Designing an antibody against a Robinsoniella DNA ligase

The target is an ATP-dependent DNA ligase from Robinsoniella, possibly just one domain of it. The binder is an antibody Fv.

Target sequence: MANEEYIVTGYIYKVRNIYSLVLGRYRNGRLLYKGHITLGVSAGVIKTLVPTGRNPFSILPKGNENAIWVAHQVCTVEYIPNTKGAMRQPVFKGMRLDVYPEEVEE

Starting design: VH: EVKLVESGGGLGQPGGSLRLSCATSGFEFGNYIMNWARQPPGKALEWLGFIQSEEYDSTTEYSASVKGRFTISRDNSQGILYLQMNTLRAEDSATYYCARQRGRGLAYWGQGTSVTVSS VL: DVLMTQTPLSLPVSLGDQASISCRFSQSLLASNGIITVEWYLQKSGQSPKLLIYKTSNRASGVPDRFSGSGSGTDFTLKISRVEAEDLGVYYCFQKLKNSATFGGGTKLEIK

In silico complex, binder last:
Amino acid sequence: MANEEYIVTGYIYKVRNIYSLVLGRYRNGRLLYKGHITLGVSAGVIKTLVPTGRNPFSILPKGNENAIWVAHQVCTVEYIPNTKGAMRQPVFKGMRLDVYPEEVEE
Amino acid sequence: EVKLVESGGGLGQPGGSLRLSCATSGFEFGNYIMNWARQPPGKALEWLGFIQSEEYDSTTEYSASVKGRFTISRDNSQGILYLQMNTLRAEDSATYYCARQRGRGLAYWGQGTSVTVSS
Amino acid sequence: DVLMTQTPLSLPVSLGDQASISCRFSQSLLASNGIITVEWYLQKSGQSPKLLIYKTSNRASGVPDRFSGSGSGTDFTLKISRVEAEDLGVYYCFQKLKNSATFGGGTKLEIK
């Protein structure tokens, strides 16, 4: 199992009480879209997020048309890495208030 | 090619002030966290603080050893990082380095500028 | 306040030896869901530090594969599998937290 930091950039309301967080990481000063995390995300976490109304990605990533963009924060995700480093079976493990978003590098 | 060049070092007086500069080139300066560190002669490296990118309002954090006395600032249009050192002390004598952060690591360093505070 | 202890302070070797440098923290400062990582630097005589290892185990660009980093929690290690002349100098571990950062006291890798 791998544990990695990701930037929370927004959330998507799916259905009653189910939310996904929109993830990002920096590479060479640019914010890259890194998909969604749903498992382990609670409504309580969503209530702590501060909407900004601004897409932080240069191009709206596909599947994020209904995203609510938020002030960036950091979270931990646990997952099974494949040989190419992609996340398998990702689980949200909580928010990190002790890390600056800009320190989250790919 | 990423380049960082510190300047402004020299002799200071206790209680006095100095301002160091770090001229940068070869990257989009405003997009990066920048750091200052120092190394007293014959001693270990010491982190002093950083300043966030323009996107995060160039907010700063400082080590306890310099907080309240030193100020980090940046001129993003010129690509220059600054360290304003006030209320100098003998223990501030060191080589001062600027560094560009990547993740939590200090990936690129300048060559350093020497500061000596007379005792 | 976290105490960081880097050992040994001096590490005399012969060329071709394996070398191991340790960085230990008095306690973890991160929440239970936190990730503790360190960076490793080499500073050769008269030069600026150079980043060798980031995120505990990743080699920086151009760093030979004889360097490896490992560890978790409060204990971290840098290993050099076969020391070469260009590896000599002072090694530092480094941990950056939100409001603080700390270098280890340094380990001088030198010829016997």

The site centres on an acidic stretch of the target, D98 to E105, with Y26, N28 and H72 among the flanking residues. Binder residues are always marked heavy or light, and unmarked residues are the target's. Numbering runs sequentially along each chain.

All structures and changes in binding here come from computation, not measurement. Each step modifies the reference, the best design so far, and is compared with it.

Step 1. What happens with heavy E55M in CDR-H2, heavy G103K in CDR-H3 and light G34S in CDR-L1? Result: The set is expected to reduce affinity and is dropped. Heavy M55 trades a hydrogen bond to Y26 for packing, light S34 meets L97, and heavy K103 gains a salt bridge with E5 but approaches positive R25. The pose shifts, and heavy Y32 loses N28 and G29. That disturbance may outweigh the gains.

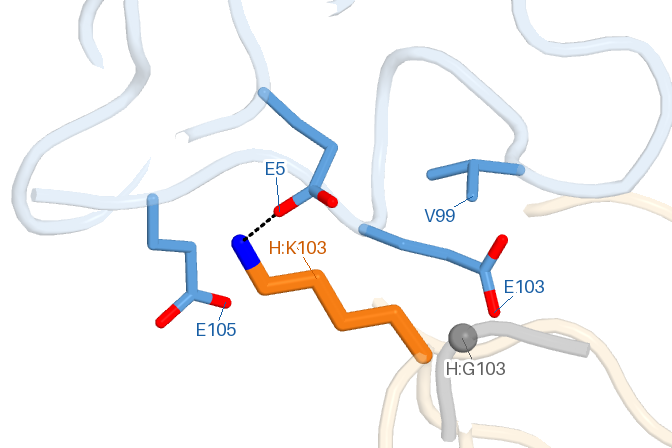
Heavy G103K near E5, V99, E103 and E105, with the old binder laid onto the new pose (old side chain gray, new orange, target residues blue). Only one of the repeated predictions is pictured each time, with dashes for its possible hydrogen bonds; some don't hold up in repeat predictions, and the text doesn't count them.

Step 2. What does light N99D in CDR-L3 do? Result: Predicted affinity is essentially unchanged, and the reference stays. The asparagine only grazes Y100, whereas the aspartate hydrogen-bonds to it. Heavy E61 loses its own bond to Y100, so the exchange probably cancels out.

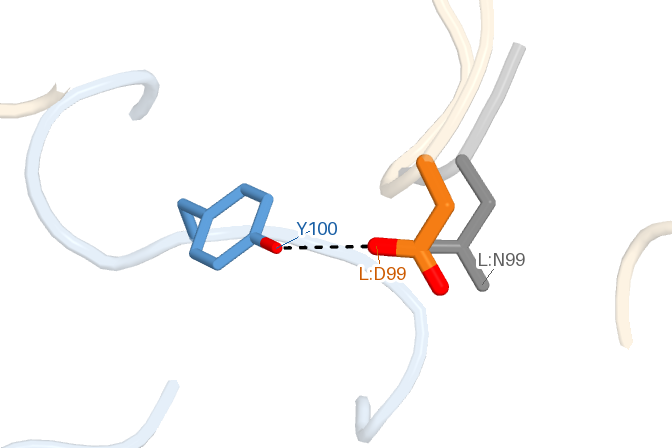
Light N99D beside Y100.

Step 3. How does heavy Y56H in CDR-H2 fare? Result: It is expected to reduce affinity and is set aside. The tyrosine hydrogen-bonds to Y26 and H72 and packs against Y26, P101 and E102. Histidine offers only a hydrogen bond to E102, while neighbouring heavy Q52, S53 and E55 each lose one. The smaller ring seems unable to span this surface and support the loop.

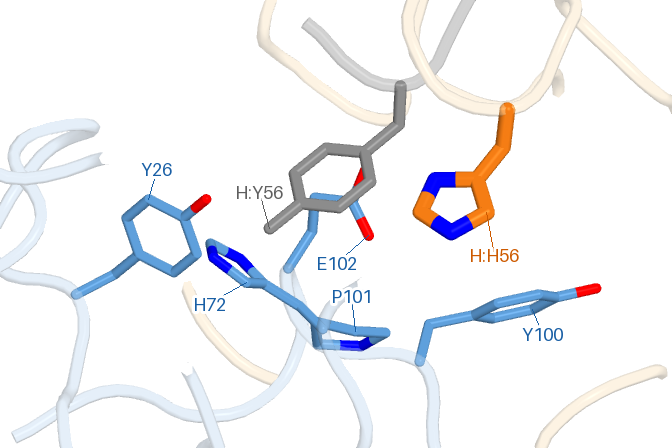
Heavy Y56H among Y26, H72, Y100, P101 and E102.

Step 4. What follows from heavy F50H and Y56H in CDR-H2, with light K98E in CDR-L3? Result: Together they are expected to reduce affinity sharply, and none is kept. No reliable binding arrangement emerges, so new contacts cannot be read. Heavy Y56H is unfavorable already; the other replacements alter two residues that pack on Y100 and put an acid where lysine lies against D98.

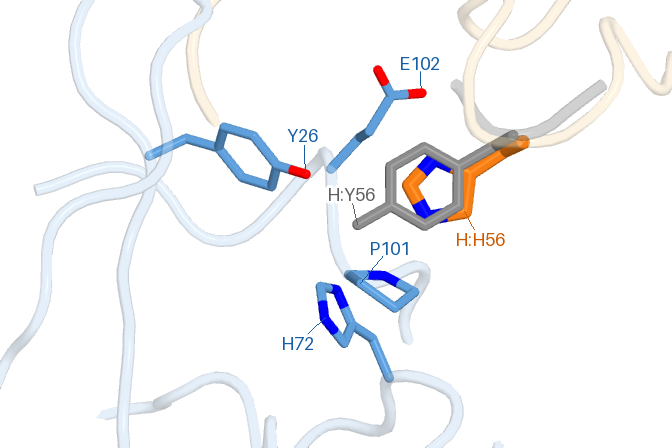
Heavy Y56H near Y26, H72, P101 and E102, with the variant laid onto the reference pose.

Step 5. What about heavy Q52R in CDR-H2, light N33G in CDR-L1 and light L97I in CDR-L3? Result: This combination is expected to enhance affinity and becomes the reference. Heavy R52 keeps the packing on Y100 and turns a hydrogen bond with E102 into a salt bridge, a natural fit for an acidic patch. Light G33 gives up a backbone bond to T76, and light I97 just brushes D98. The arginine is a plausible contributor, but is not tested alone.

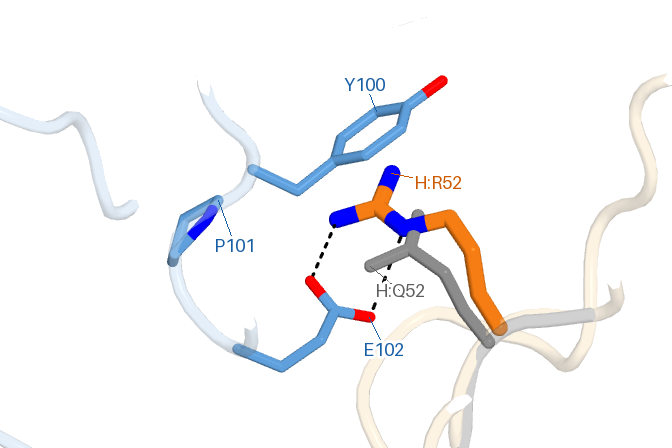
Heavy Q52R beside Y100, P101 and E102.

Step 6. How do heavy Y32Q in CDR-H1, heavy Y56R and light I36N in CDR-L1 compare? Result: They are expected to reduce affinity greatly and are discarded. Heavy Q32 loses the hold on N28, while light position 36 makes no lasting contact either way. Heavy R56 abandons Y26 and H72 to pair with E102, and in the shifted pose heavy R52 loses that same partner. The two arginines may be competing.

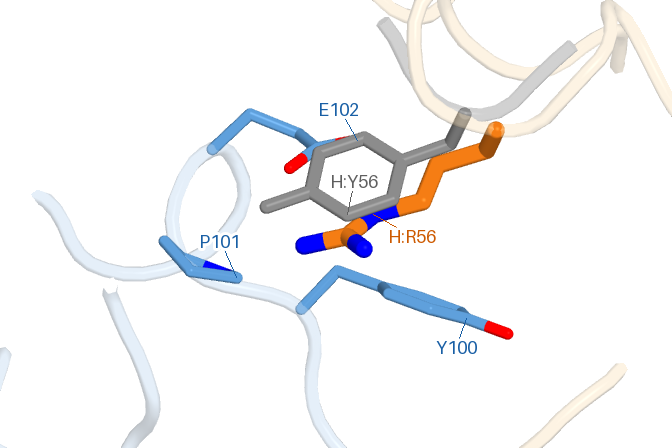
Heavy Y56R near Y100, P101 and E102, with the old binder laid onto the new pose.

Step 7. What is the effect of heavy I33L in CDR-H1? Result: This one replacement is expected to reduce affinity substantially, so isoleucine stays. Isoleucine packs on E102 and E103, leucine only on E102. Heavy R104 also loses E5 and V99, though other contacts form. Branching close to the backbone may suit this spot, but the contacts do not fully explain so large a drop.

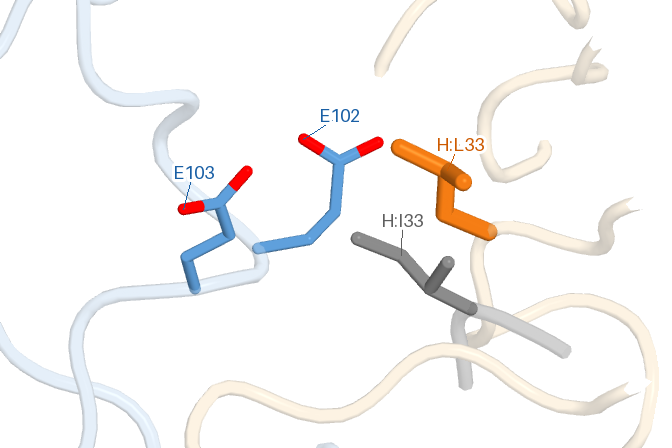
Heavy I33L against E102 and E103.

Step 8. What does light K96D in CDR-L3 bring? Result: The reversal is expected to reduce affinity strongly and is not adopted. A salt bridge with E103 gives way to two negative charges side by side, and heavy R104 stops packing on E103. Turning attraction into repulsion is the likely cause.

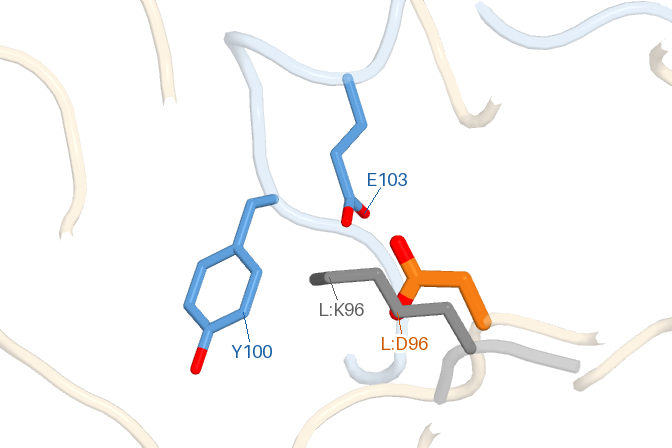
Light K96D near Y100 and E103.

Step 9. What happens with heavy Y32V, Y56R and G103L? Result: The trio is expected to reduce affinity by a wide margin, leaving the reference in place. Heavy V32 loses N28, while heavy L103 adds packing on E5, V99 and E103. As in step 6, the pose moves and heavy R56 takes E102 from heavy R52. The added packing apparently cannot offset losing both tyrosines.

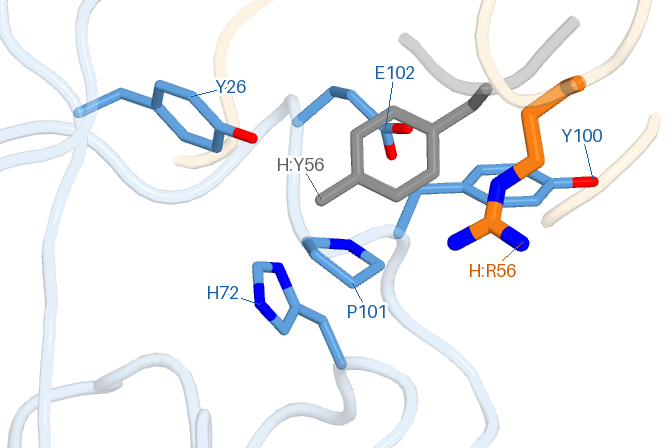
Heavy Y56R among Y26, H72, Y100, P101 and E102.

Step 10. How does heavy E55F fare? Result: Phenylalanine is expected to enhance affinity and enters the reference. The glutamate's hydrogen bond to Y26 is exchanged for packing on R54, P56 and H72, plus a backbone bond to R54. Heavy Y56 also gains packing on Y26 and H72. The ring seems to cover a surface that glutamate leaves unused and that the methionine of step 1 does not engage.

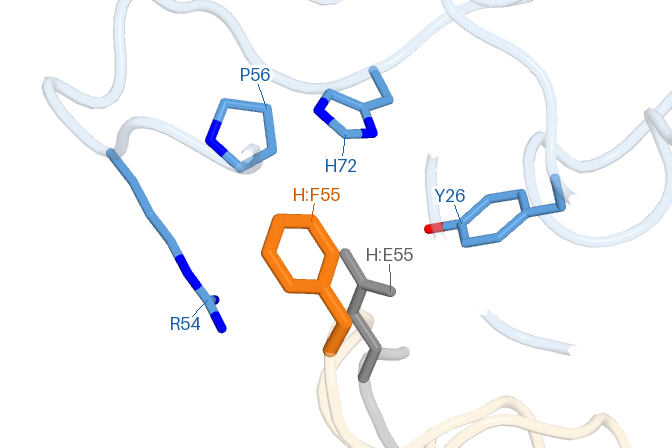
Heavy E55F among Y26, R54, P56 and H72.

Step 11. What comes of heavy N31T in CDR-H1, with heavy R52Q and G103Y? Result: These are expected to reduce affinity markedly and are left behind. Heavy T31 loses a hydrogen bond to the G29 backbone, and heavy Q52 forfeits the E102 salt bridge. Heavy Y103 packs widely, but the pose shifts and heavy Y32 loses its backbone partners. Each larger residue at heavy 103 accompanies a shift, suggesting limited room, although other replacements are always present.

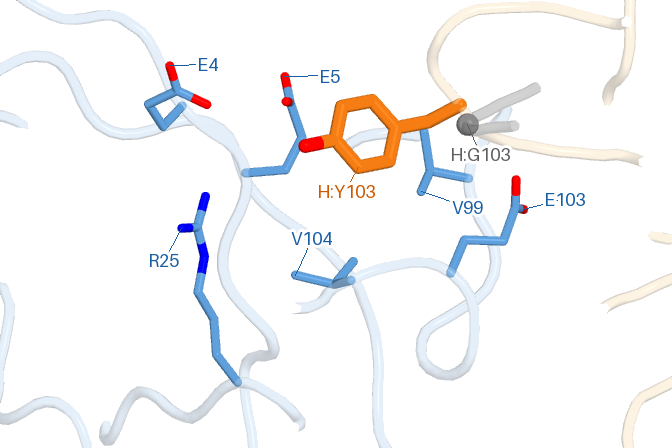
Heavy G103Y near E4, E5, R25, V99, E103 and V104, with the old binder laid onto the new pose.

Step 12. What about heavy Y56F, light K96I and light I97V? Result: The group is expected to reduce affinity steeply and goes no further. The complex cannot be modelled with confidence. Phenylalanine lacks the hydroxyl for bonding to Y26 and H72, isoleucine cannot form the E103 salt bridge, and valine shortens a side chain resting on D98. Their shares of the loss cannot be separated.

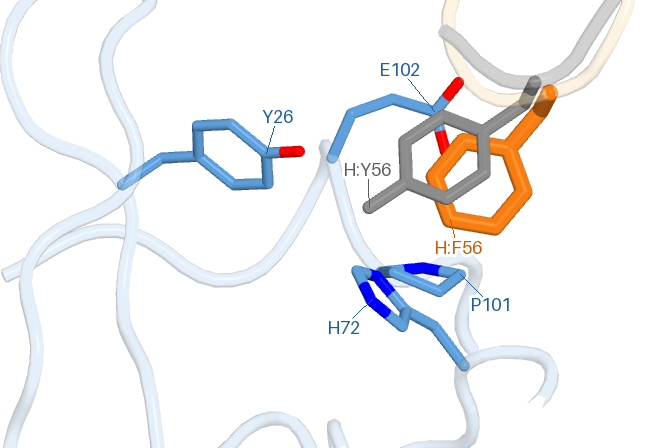
Heavy Y56F near Y26, H72, P101 and E102, with the variant laid onto the reference pose.

Step 13. How do heavy Y32N, R52I and F55Y perform? Result: They are expected to reduce affinity heavily, so the reference stands. Heavy N32 lets go of N28 and G29, heavy I52 keeps Y100 but loses E102, and heavy Y55 retains only H72. Thinner contact at all three places probably adds up.

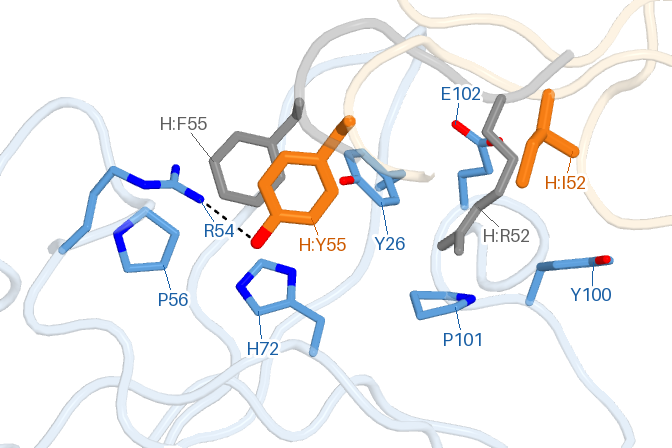
Heavy F55Y and R52I near Y26, R54, P56, H72, Y100, P101 and E102.

Step 14. What follows from heavy S53A in CDR-H2, with light G34D and N99D? Result: All three carry forward, since together they are expected to enhance affinity. Heavy A53 keeps its backbone bond to E102 and substitutes packing for the serine's side-chain bond. Light D34 packs on D98 despite their like charges, while light D99 only skims Y100. Heavy R104 loses E5, but it and light I35 gain hydrogen bonds with D98. This regrouping may explain the gain, which no single replacement can claim.

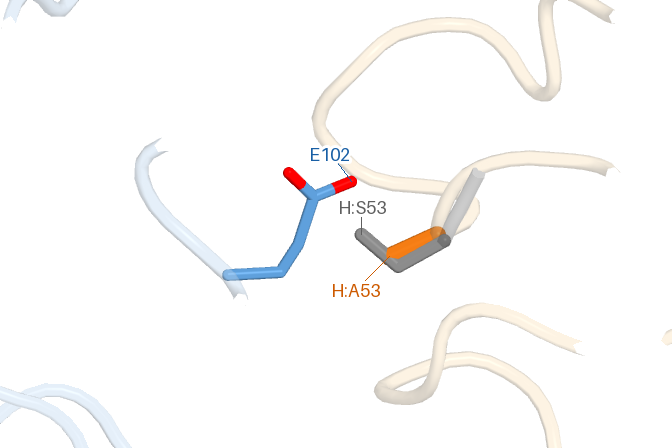
Heavy S53A beside E102.

Step 15. What is the effect of heavy E28D in CDR-H1, with heavy F50L and D57Y in CDR-H2? Result: Affinity is expected to stay about level, and the reference is retained. The shorter heavy D28 loses a salt bridge with R30, heavy Y57 gains a hydrogen bond to R54, and heavy L50 still packs on Y100. Loss and gain may balance.

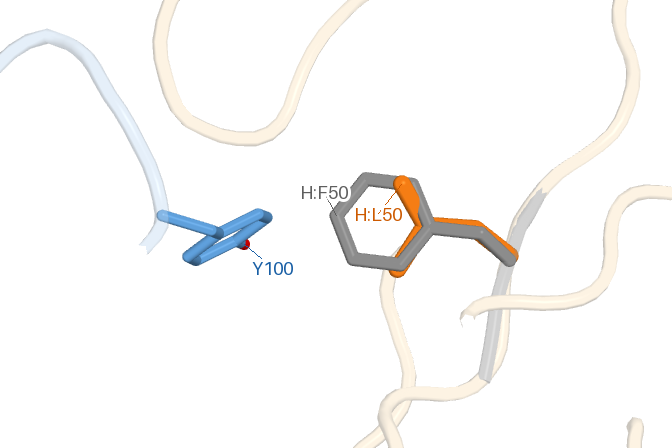
Heavy F50L against Y100.

Step 16. What does heavy D57N do alone? Result: No appreciable change in affinity is predicted, and it is not kept. Aspartate has only marginal contact with R54 and asparagine has no steady partner, so the charge seems to matter little.

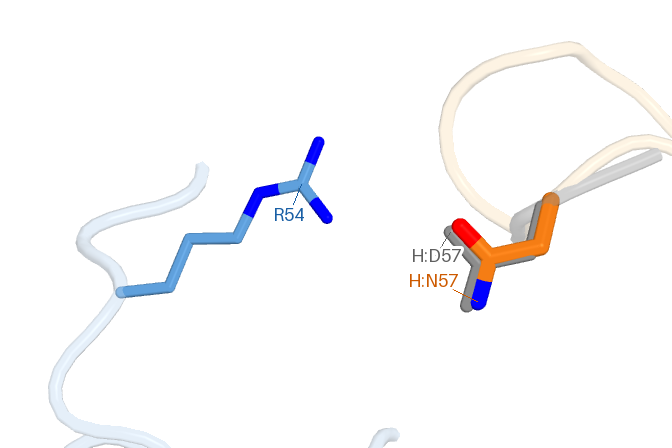
Heavy D57N near R54.

The best design is the one from step 14, carrying heavy Q52R, S53A and E55F and light N33G, G34D, L97I and N99D. Its modelled interface is confident, and it is expected to enhance affinity greatly over the start.

Final design: VH: EVKLVESGGGLGQPGGSLRLSCATSGFEFGNYIMNWARQPPGKALEWLGFIRAEFYDSTTEYSASVKGRFTISRDNSQGILYLQMNTLRAEDSATYYCARQRGRGLAYWGQGTSVTVSS VL: DVLMTQTPLSLPVSLGDQASISCRFSQSLLASGDIITVEWYLQKSGQSPKLLIYKTSNRASGVPDRFSGSGSGTDFTLKISRVEAEDLGVYYCFQKIKDSATFGGGTKLEIK

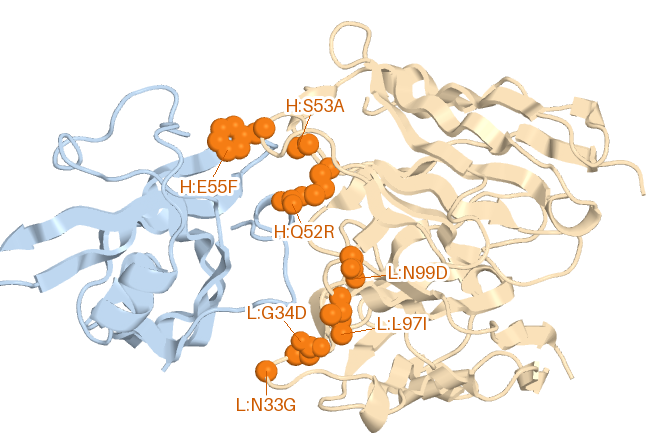
The final complex, with the target pale blue, the binder pale orange and side chains that differ from the start as orange spheres.

For this target, the predictions favor positive side chains placed against the acidic stretch: lysine at light 96 for E103 and, on evidence from combined replacements, arginine at heavy 52 for E102. They also favor an aromatic pair, with phenylalanine at heavy 55 covering R54, P56 and H72, and tyrosine at heavy 56 bonding to Y26 and H72. Heavy 33 calls for isoleucine against E102 and E103. Less certainly, the predictions favor tyrosine at heavy 32 for the N28 and G29 backbone, glycine at heavy 103, and a nonpolar residue at heavy 50 against Y100.

They disfavor an acid at light 96, histidine at heavy 56 and leucine at heavy 33. Combinations with arginine at heavy 56 or a larger residue at heavy 103 are also best avoided: their new contacts come with a shifted pose and lower predicted affinity.